# Designing a minibinder against a restriction endonuclease subunit

The target is restriction endonuclease subunit S from Gammaproteobacteria, possibly a single domain of it.

Target sequence: MQYVQTVTLKNICKLKTGDNLNKSEVFNSGAHPVYGGNGIIGYYGQSNRDGDSVIIGKVGMYCGNIHFSSKPYWLTSNAISLELTDSNAVFAPYLAHLLKSLDLNKLSTGTVQKFVSINQLYSLEISLPNYQKQVELSNWFDTLEENRVKIKQLLSNFSNELDSVTTSSIIEKALKNGVTL

Starting binder: SRSEEKREALLKLVDDYIRAAERAMYQFIYDYNNGSGSDSDSDDDDDLEEELREEIRELFEEMLDELIRILRS

Backbone model:
């Protein structure tokens, strides 16, 4: 295993909020996703952020939730973008996985409206392996998520027949042949 | 319905596997940073990575066995 390094978020990234759109400007389809307090809320013809960004919900029940966009997107003021200062030292998809498992909602404050602050996020300490290992681990987690999607699709395709022995055998074979570790 | 209850159980099982695998990865990184792999000149670093891979494999096999059991019930 290569060297593991502990850093604070402040030392590796810039955290910024976005800009709101009117409801009439958020469409069901379009060139760029619009990110709100918990993921994509619609689409827009312009972007205000480049890709390879970690996106953190700022306000609401799901504040602290983590999303990732590999492509340009529009960030609203209900979310925080994380843009790396040195993309050669930190692999953004790996950082997204790491932050997702920290359950940042636990950092939230507020009695009327929950939120996470940029100052709280900047103070987070995280452990980073070398860049090559970050890519390897990130690809491994992406494979796990792909397996989850595949299994859910298989289960959906046979929902009316889940009680049959034949269906169970077909699903068993598909999972053993289609899922890799 | 019976099929819907079974489907919900299977979906939860898959989600629990993913979460367990993520926790194992974090425990690996944490242990490496906080002493389990901090000894210099140790072959234990290669062993720690292999242990993580084996743990993920075991979690998957346990999930798969239970998933198949539910499907056949």

Every structure here, and the effect of every mutation, is a computed prediction rather than a measurement.

## Helix 1, from Glu22 to Tyr32

Trial 1 makes the mutation E22Y, and the result is a predicted loss. The binder's Glu22 lies against the target's Phe141, with its negative charge close to that of Glu145. A tyrosine would remove that repulsion and offer a ring to Phe141, yet the mutant cannot be placed reliably on the target. The starting design remains the incumbent, the best so far.

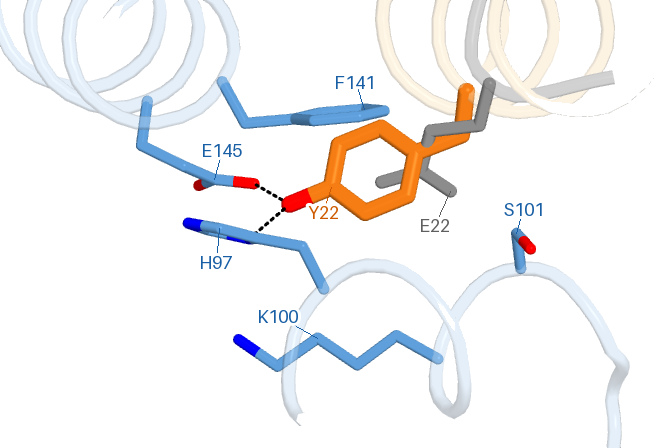
Close-up of E22Y with target His97, Lys100, Ser101, Phe141 and Glu145, showing the old side chain in gray, the new one in orange and the target's residues in blue. Dashes in these pictures mark polar contacts in a single prediction; the discussion ignores those that don't recur across predictions.

In trial 2, A24V ranks higher and becomes the incumbent. Neither alanine nor valine makes a consistent contact with the target from this helix 1 position. Elsewhere, the binder's Leu10 gains the target's Leu162, while its Tyr32 leaves Val4. The larger side chain may adjust the binder's own packing, but the contacts do not explain the gain.

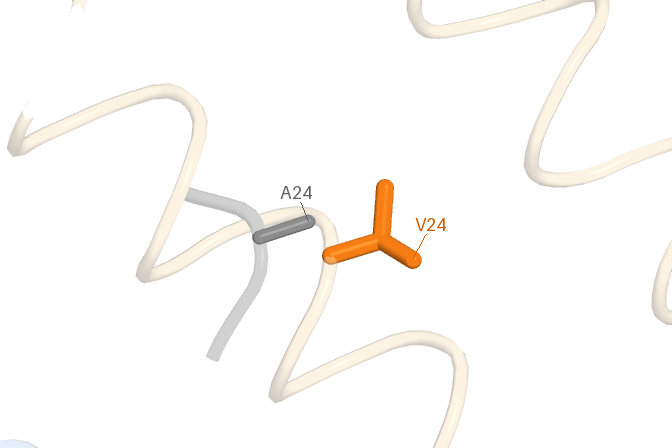
Close-up of A24V, with no target residue near enough to be drawn.

With Y32Q, trial 3, the modelled interface deteriorates sharply. In the incumbent, Tyr32 rests against the target's Gln2 and Pro129, whereas glutamine only grazes Ser127. Distant contacts go too, including the salt bridge from the binder's Asp15 to Arg148. Aromatic rings sit well against proline, and a flexible amide probably cannot supply the same broad surface.

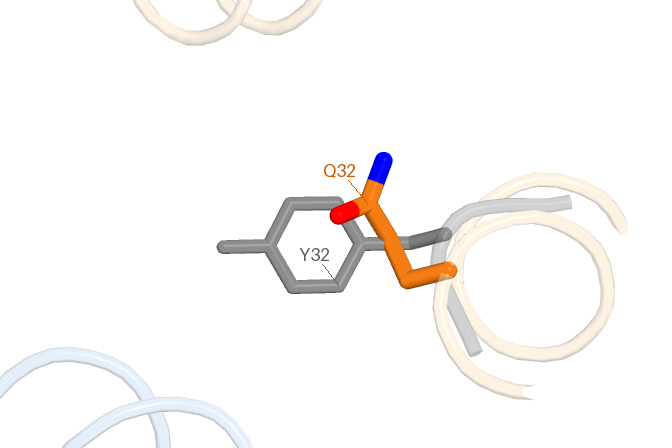
Close-up of Y32Q, with the old binder laid onto the new pose and no target residue near enough to be drawn.

Trial 4, I29V+I68H, gives a large predicted loss. Ile29 sits among the target's Tyr94, Leu98 and Phe141, but the shorter valine meets Ser127 instead. On helix 2, Ile68 lies against the target's Glu172, while histidine hydrogen-bonds to Ser168. The binder shifts, and its Ser3 and Lys6 lose the target's Asp163. Leaving a hydrophobic cluster is a plausible cost, though the two mutations cannot be judged separately.

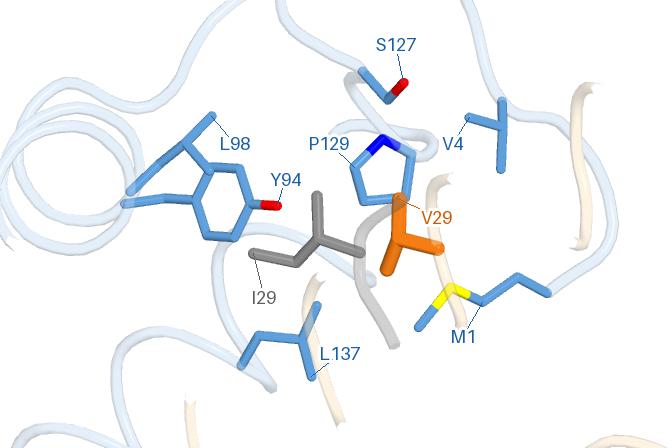
Close-up of I29V with target Met1, Val4, Tyr94, Leu98, Ser127, Pro129 and Leu137.

## Polar and hydrophobic contacts along helix 1

D15F, in trial 5, makes a much poorer predicted binder. Asp15 forms salt bridges with the target's Arg148 and Lys152, and with phenylalanine the model finds no dependable binding position. A bulky, uncharged ring cannot pair with those positive charges, which suggests that this patch is better served by an acid.

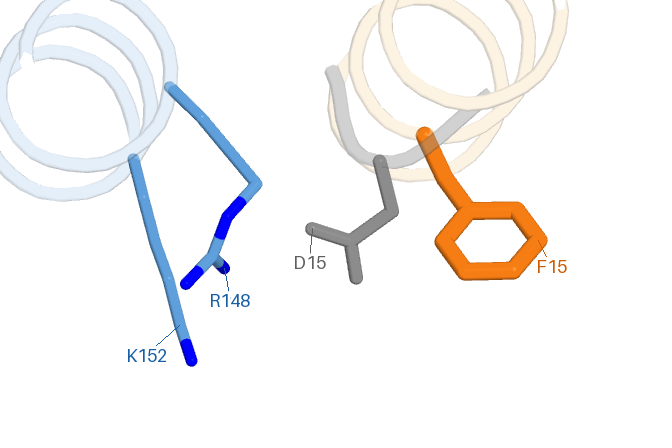
Close-up of D15F with target Arg148 and Lys152.

Trial 6 combines Y32T+N33L and ranks far lower. The pair removes both the ring that meets the target's Gln2 and Pro129 and the Asn33 amide that hydrogen-bonds to the backbone of its Ser127. Threonine offers much less surface, and a leucine side chain cannot hydrogen-bond. The mutant's placement is uncertain, and either change could be responsible.

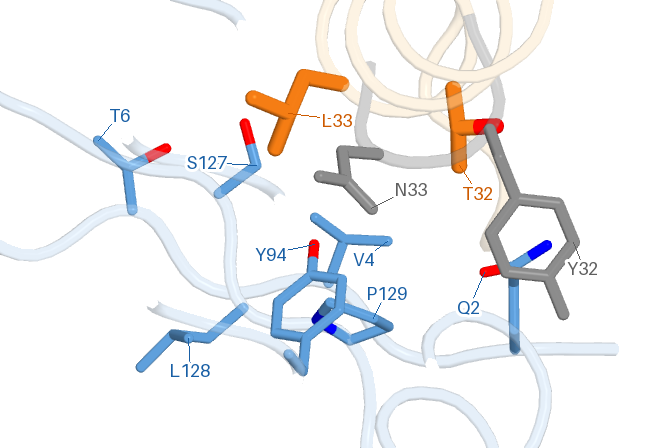
Close-up of Y32T+N33L with target Gln2, Val4, Thr6, Tyr94, Ser127, Leu128 and Pro129.

In trial 7, A21G is predicted to impair binding. The methyl group of Ala21 sits against the target's Leu144, which glycine hardly reaches. Glycine also favors a helix less than alanine does, so the loss may reflect both thinner packing and a less stable helix 1.

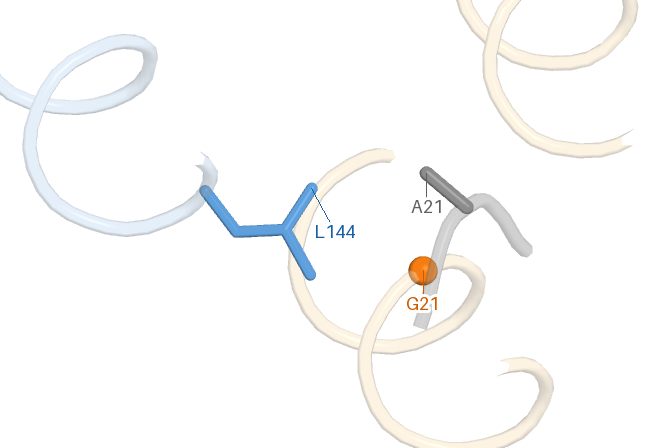
Close-up of A21G with target Leu144.

Trial 8 introduces M25V+I29V, and the modelled interface deteriorates. Met25 spans the target's Trp140 and Phe141, while valine keeps only Phe141. Val29 exchanges the cluster of Tyr94, Leu98 and Phe141 for the target's Pro129 and Leu137. As in trial 4, the binder moves and loses its links to Asp163. Shortening both side chains probably leaves this hydrophobic surface underfilled, but their individual shares are unknown.

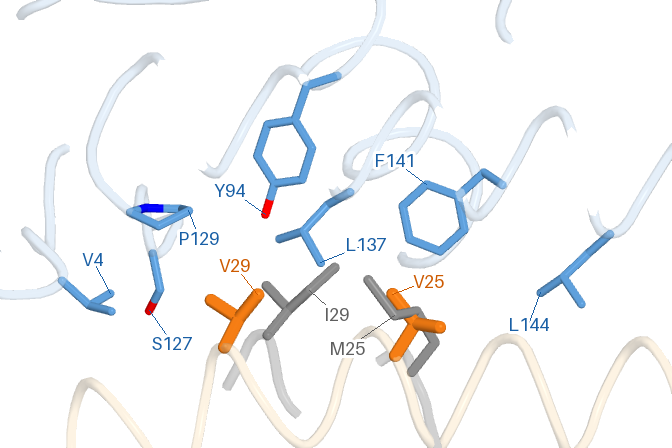
Close-up of M25V+I29V with target Val4, Tyr94, Ser127, Pro129, Leu137, Phe141 and Leu144.

## The target-facing sides of both helices

L10F, trial 9, brings a large predicted loss. Leu10 touches the target's Leu155 and Leu162, but phenylalanine retains only Leu155. On helix 2, the binder's Phe60 and Leu64 also lose the target's Leu175. The site seems sensitive to shape as well as hydrophobicity, since a rigid ring may disturb how both helices settle.

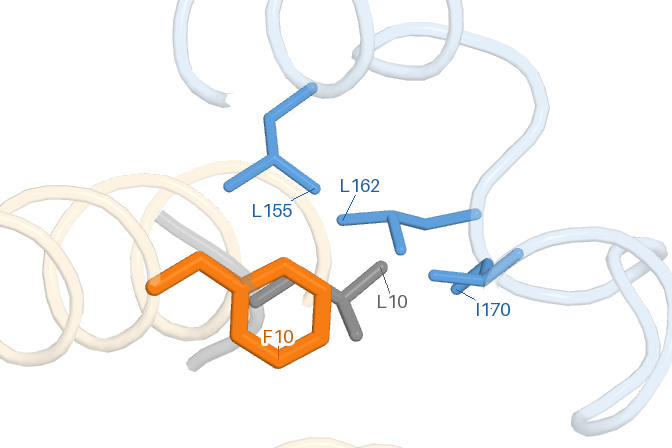
Close-up of L10F with target Leu155, Leu162 and Ile170.

Trial 10 applies E22Y to the incumbent carrying Val24, and it ranks far lower. Here Glu22 only brushes the target's Leu144 and Arg148. Tyrosine hydrogen-bonds to His97 and Glu145 and lies against Ser101 and Phe141, which looks attractive in isolation. However, the binder's Tyr26 loses those same Ser101 and Phe141 contacts, and Leu10 loses the target's Leu162. The new ring may be gaining its contacts at the expense of existing ones.

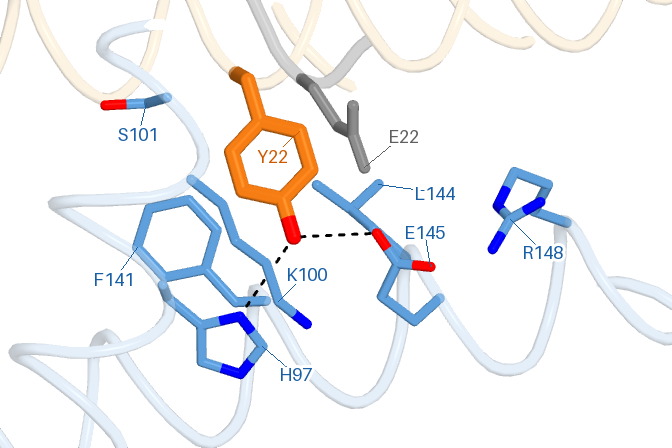
Close-up of E22Y with target His97, Lys100, Ser101, Phe141, Leu144, Glu145 and Arg148.

In trial 11, I68V leaves the ranking essentially unchanged, and the incumbent stays. Valine rests against the target's Glu172 just as isoleucine does, so the extra carbon appears dispensable. The salt bridge between the binder's Asp15 and Arg148 disappears with no clear overall penalty.

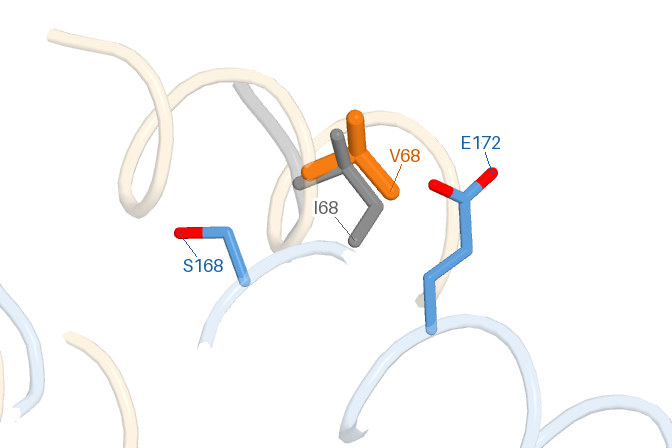
Close-up of I68V with target Ser168 and Glu172.

M63V, in trial 12, is predicted to impair binding severely. Met63 on helix 2 makes only a glancing contact with the target's Ile151, yet the valine mutant has no trustworthy placement. So small a contact hardly explains the result. Methionine may support packing between the binder's helices, where a short, β-branched residue could fit poorly.

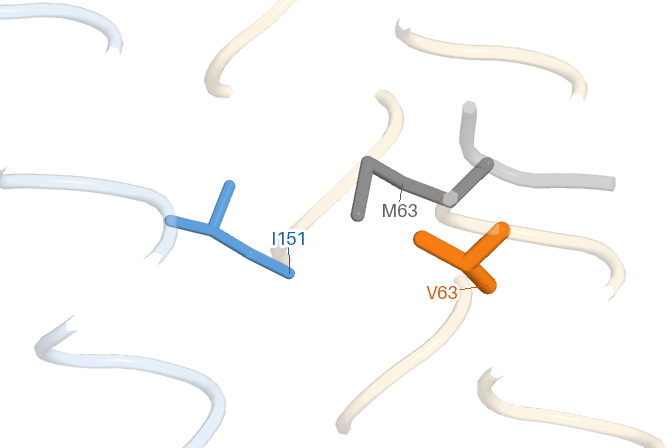
Close-up of M63V with target Ile151.

Trial 13 makes L11K, and the design ranks far lower. Leu11 lies along the target's Lys152, whose hydrocarbon stem can accommodate a nonpolar neighbor. With lysine, the model cannot settle on a convincing complex. A likely reason is that the mutation replaces hydrophobic contact with a positive charge beside another positive charge.

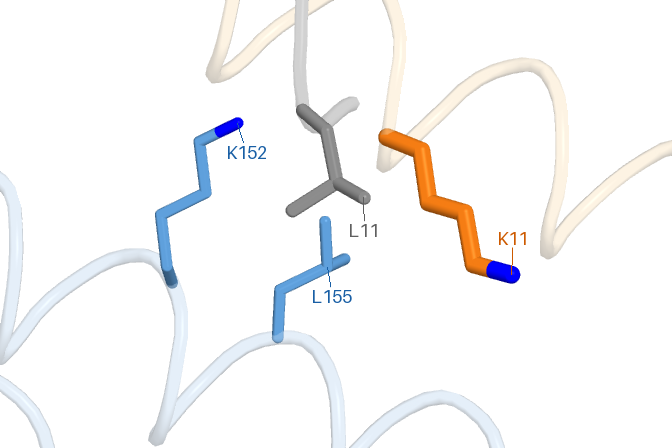
Close-up of L11K with target Lys152 and Leu155.

With K6R+N33F, trial 14, the modelled interface deteriorates greatly. Lys6 forms a salt bridge with the target's Asp163, whereas arginine lies against Leu162. Phe33 spreads over the target's Val4, Tyr94, Leu98, Ser127, Leu128 and Pro129, but gives up the hydrogen bond to the Ser127 backbone. The binder's Leu10 also loses Leu155 and Leu162. The added surface apparently fails to offset these losses, though neither mutation is tested alone.

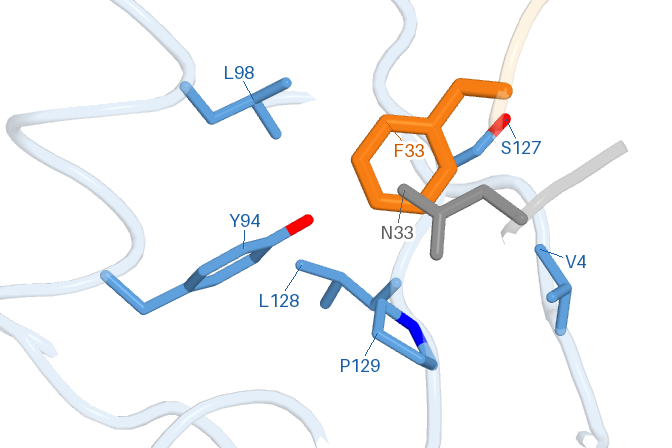
Close-up of N33F with target Val4, Tyr94, Leu98, Ser127, Leu128 and Pro129.

## Around the target's Trp140 and Phe141, and the binder's loop

Trial 15 introduces L52A, a predicted gain that makes it the new incumbent, with Val24 retained. Leu52 on helix 2 presses against the target's Trp140, while alanine scarcely meets it. The binder's Phe28 now reaches Trp140, and its Ile29 and Tyr32 gain His97 and Leu137, respectively. Trimming helix 2 may let helix 1 fit more closely. The gain comes despite the loss of the salt bridge from Asp15 to the target's Arg148.

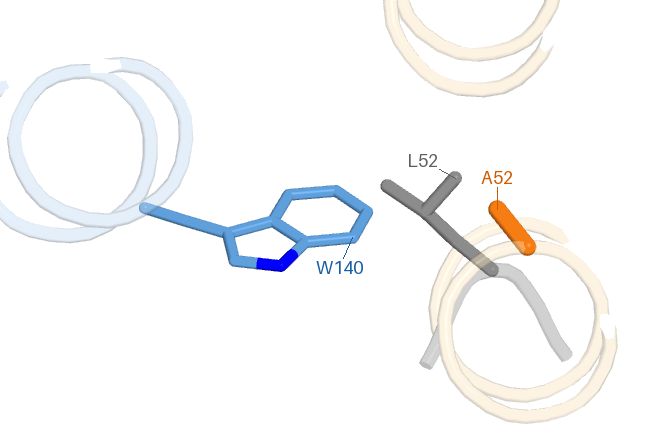
Close-up of L52A with target Trp140, the old binder laid onto the new pose.

In trial 16, E22Y on this new incumbent gives a poorer predicted binder. Glu22 touches the target's Leu144. Tyrosine keeps that contact, adds Phe141 and hydrogen-bonds to Glu145. Elsewhere, the binder's Leu10 again loses Leu162, and Ile29 trades His97 for Ser101. Tyrosine has now ranked lower in every background tried, suggesting that its bulk disturbs the wider fit, although the local contacts do not show why.

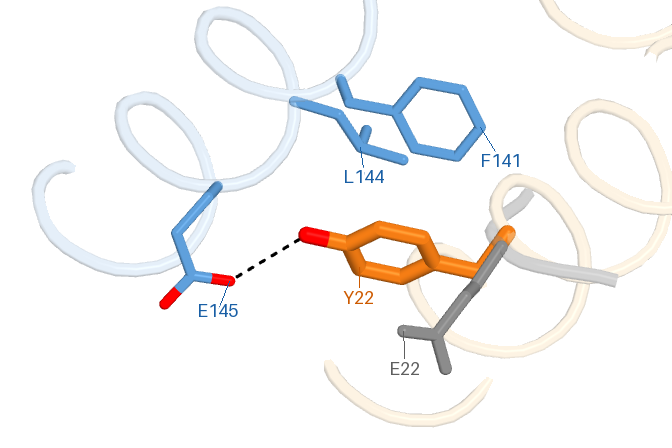
Close-up of E22Y with target Phe141, Leu144 and Glu145.

S36Q, trial 17, makes no appreciable difference to the prediction and is not carried forward. Ser36, in the loop between the binder's helices, touches the target's Val4, while glutamine finds no lasting partner. That peripheral contact seems to contribute little.

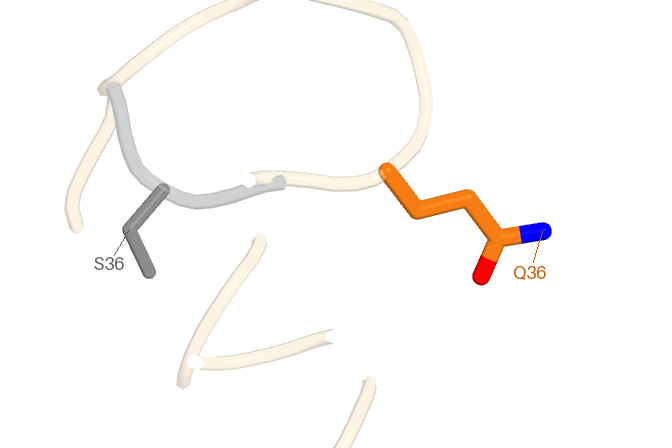
Close-up of S36Q, with the old binder laid onto the new pose and no target residue near enough to be drawn.

Trial 18 combines M25F+L64F, which is predicted to improve binding and becomes the incumbent. Met25 contacts the target's Trp140, Phe141 and Leu144. Phenylalanine keeps the aromatic partners and exchanges Leu144 for His97 and Leu137. On helix 2, Leu64 meets the target's Glu172, Leu175 and Lys176, whereas Phe64 lies on the more uniformly nonpolar Leu175 and Val179. The binder's Asp15 also regains Arg148. Both rings plausibly suit their surroundings, but the gain belongs to the pair.

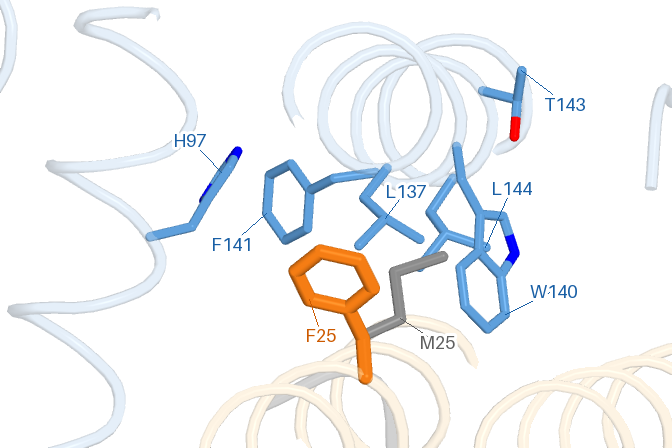
Close-up of M25F with target His97, Leu137, Trp140, Phe141, Thr143 and Leu144.

## The assembled interface

The best design overall carries A24V+M25F+L52A+L64F. It ranks far higher than the starting binder, and its interface is predicted with confidence.

Final binder: SRSEEKREALLKLVDDYIRAAERVFYQFIYDYNNGSGSDSDSDDDDDLEEEAREEIRELFEEMFDELIRILRS

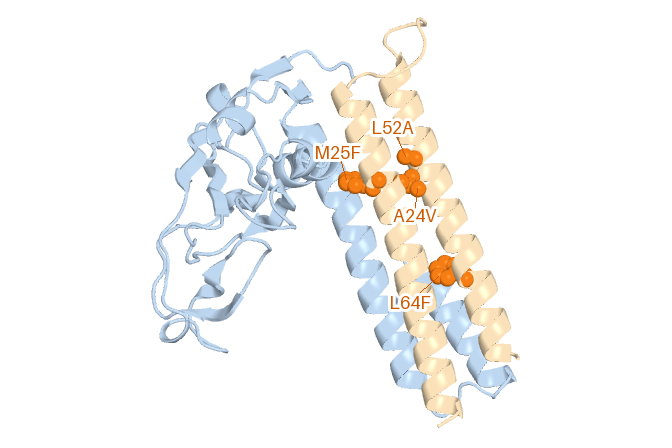
The whole final complex, with the target in pale blue, the binder in pale orange and the side chains that differ from the start as orange spheres.

## What the target wants from a binder

The predictions favor a long, mostly hydrophobic contact, with helix 1 carrying much of it. Near that helix's start, they prefer leucine at position 10, against the target's Leu155, and at position 11, along Lys152. Position 15 suits an acid facing Arg148 and Lys152, although the bridge to Arg148 can lapse without an overall loss. Position 21 favors alanine over glycine against Leu144.

Farther along, the favored binder covers the target's His97, Leu137, Trp140 and Phe141 with Phe25, and Tyr94 and Leu98 with Ile29. Its Tyr32 presents a ring to Pro129, and Asn33 hydrogen-bonds to the Ser127 backbone. The evidence for positions 25, 29 and 33 comes only from paired mutations. Valine is preferred to alanine at position 24, apparently indirectly.

On helix 2, the predictions favor a small residue at position 52, leaving room at the target's Trp140, and methionine over valine at position 63. Phe64, tested only together with Phe25, covers the target's Leu175 and Val179. Position 68 accepts isoleucine or valine, and loop position 36 accepts serine or glutamine.

The models argue against aromatic substitutions at binder positions 10, 15 and 22, a positive charge at 11, and small or polar replacements for Tyr32. Designs that shorten Ile29 or replace Asn33 with a hydrophobic residue also rank lower, in the combinations tried. Throughout, the predictions favor side chains that preserve the fit of both helices, even over ones that make more contacts of their own.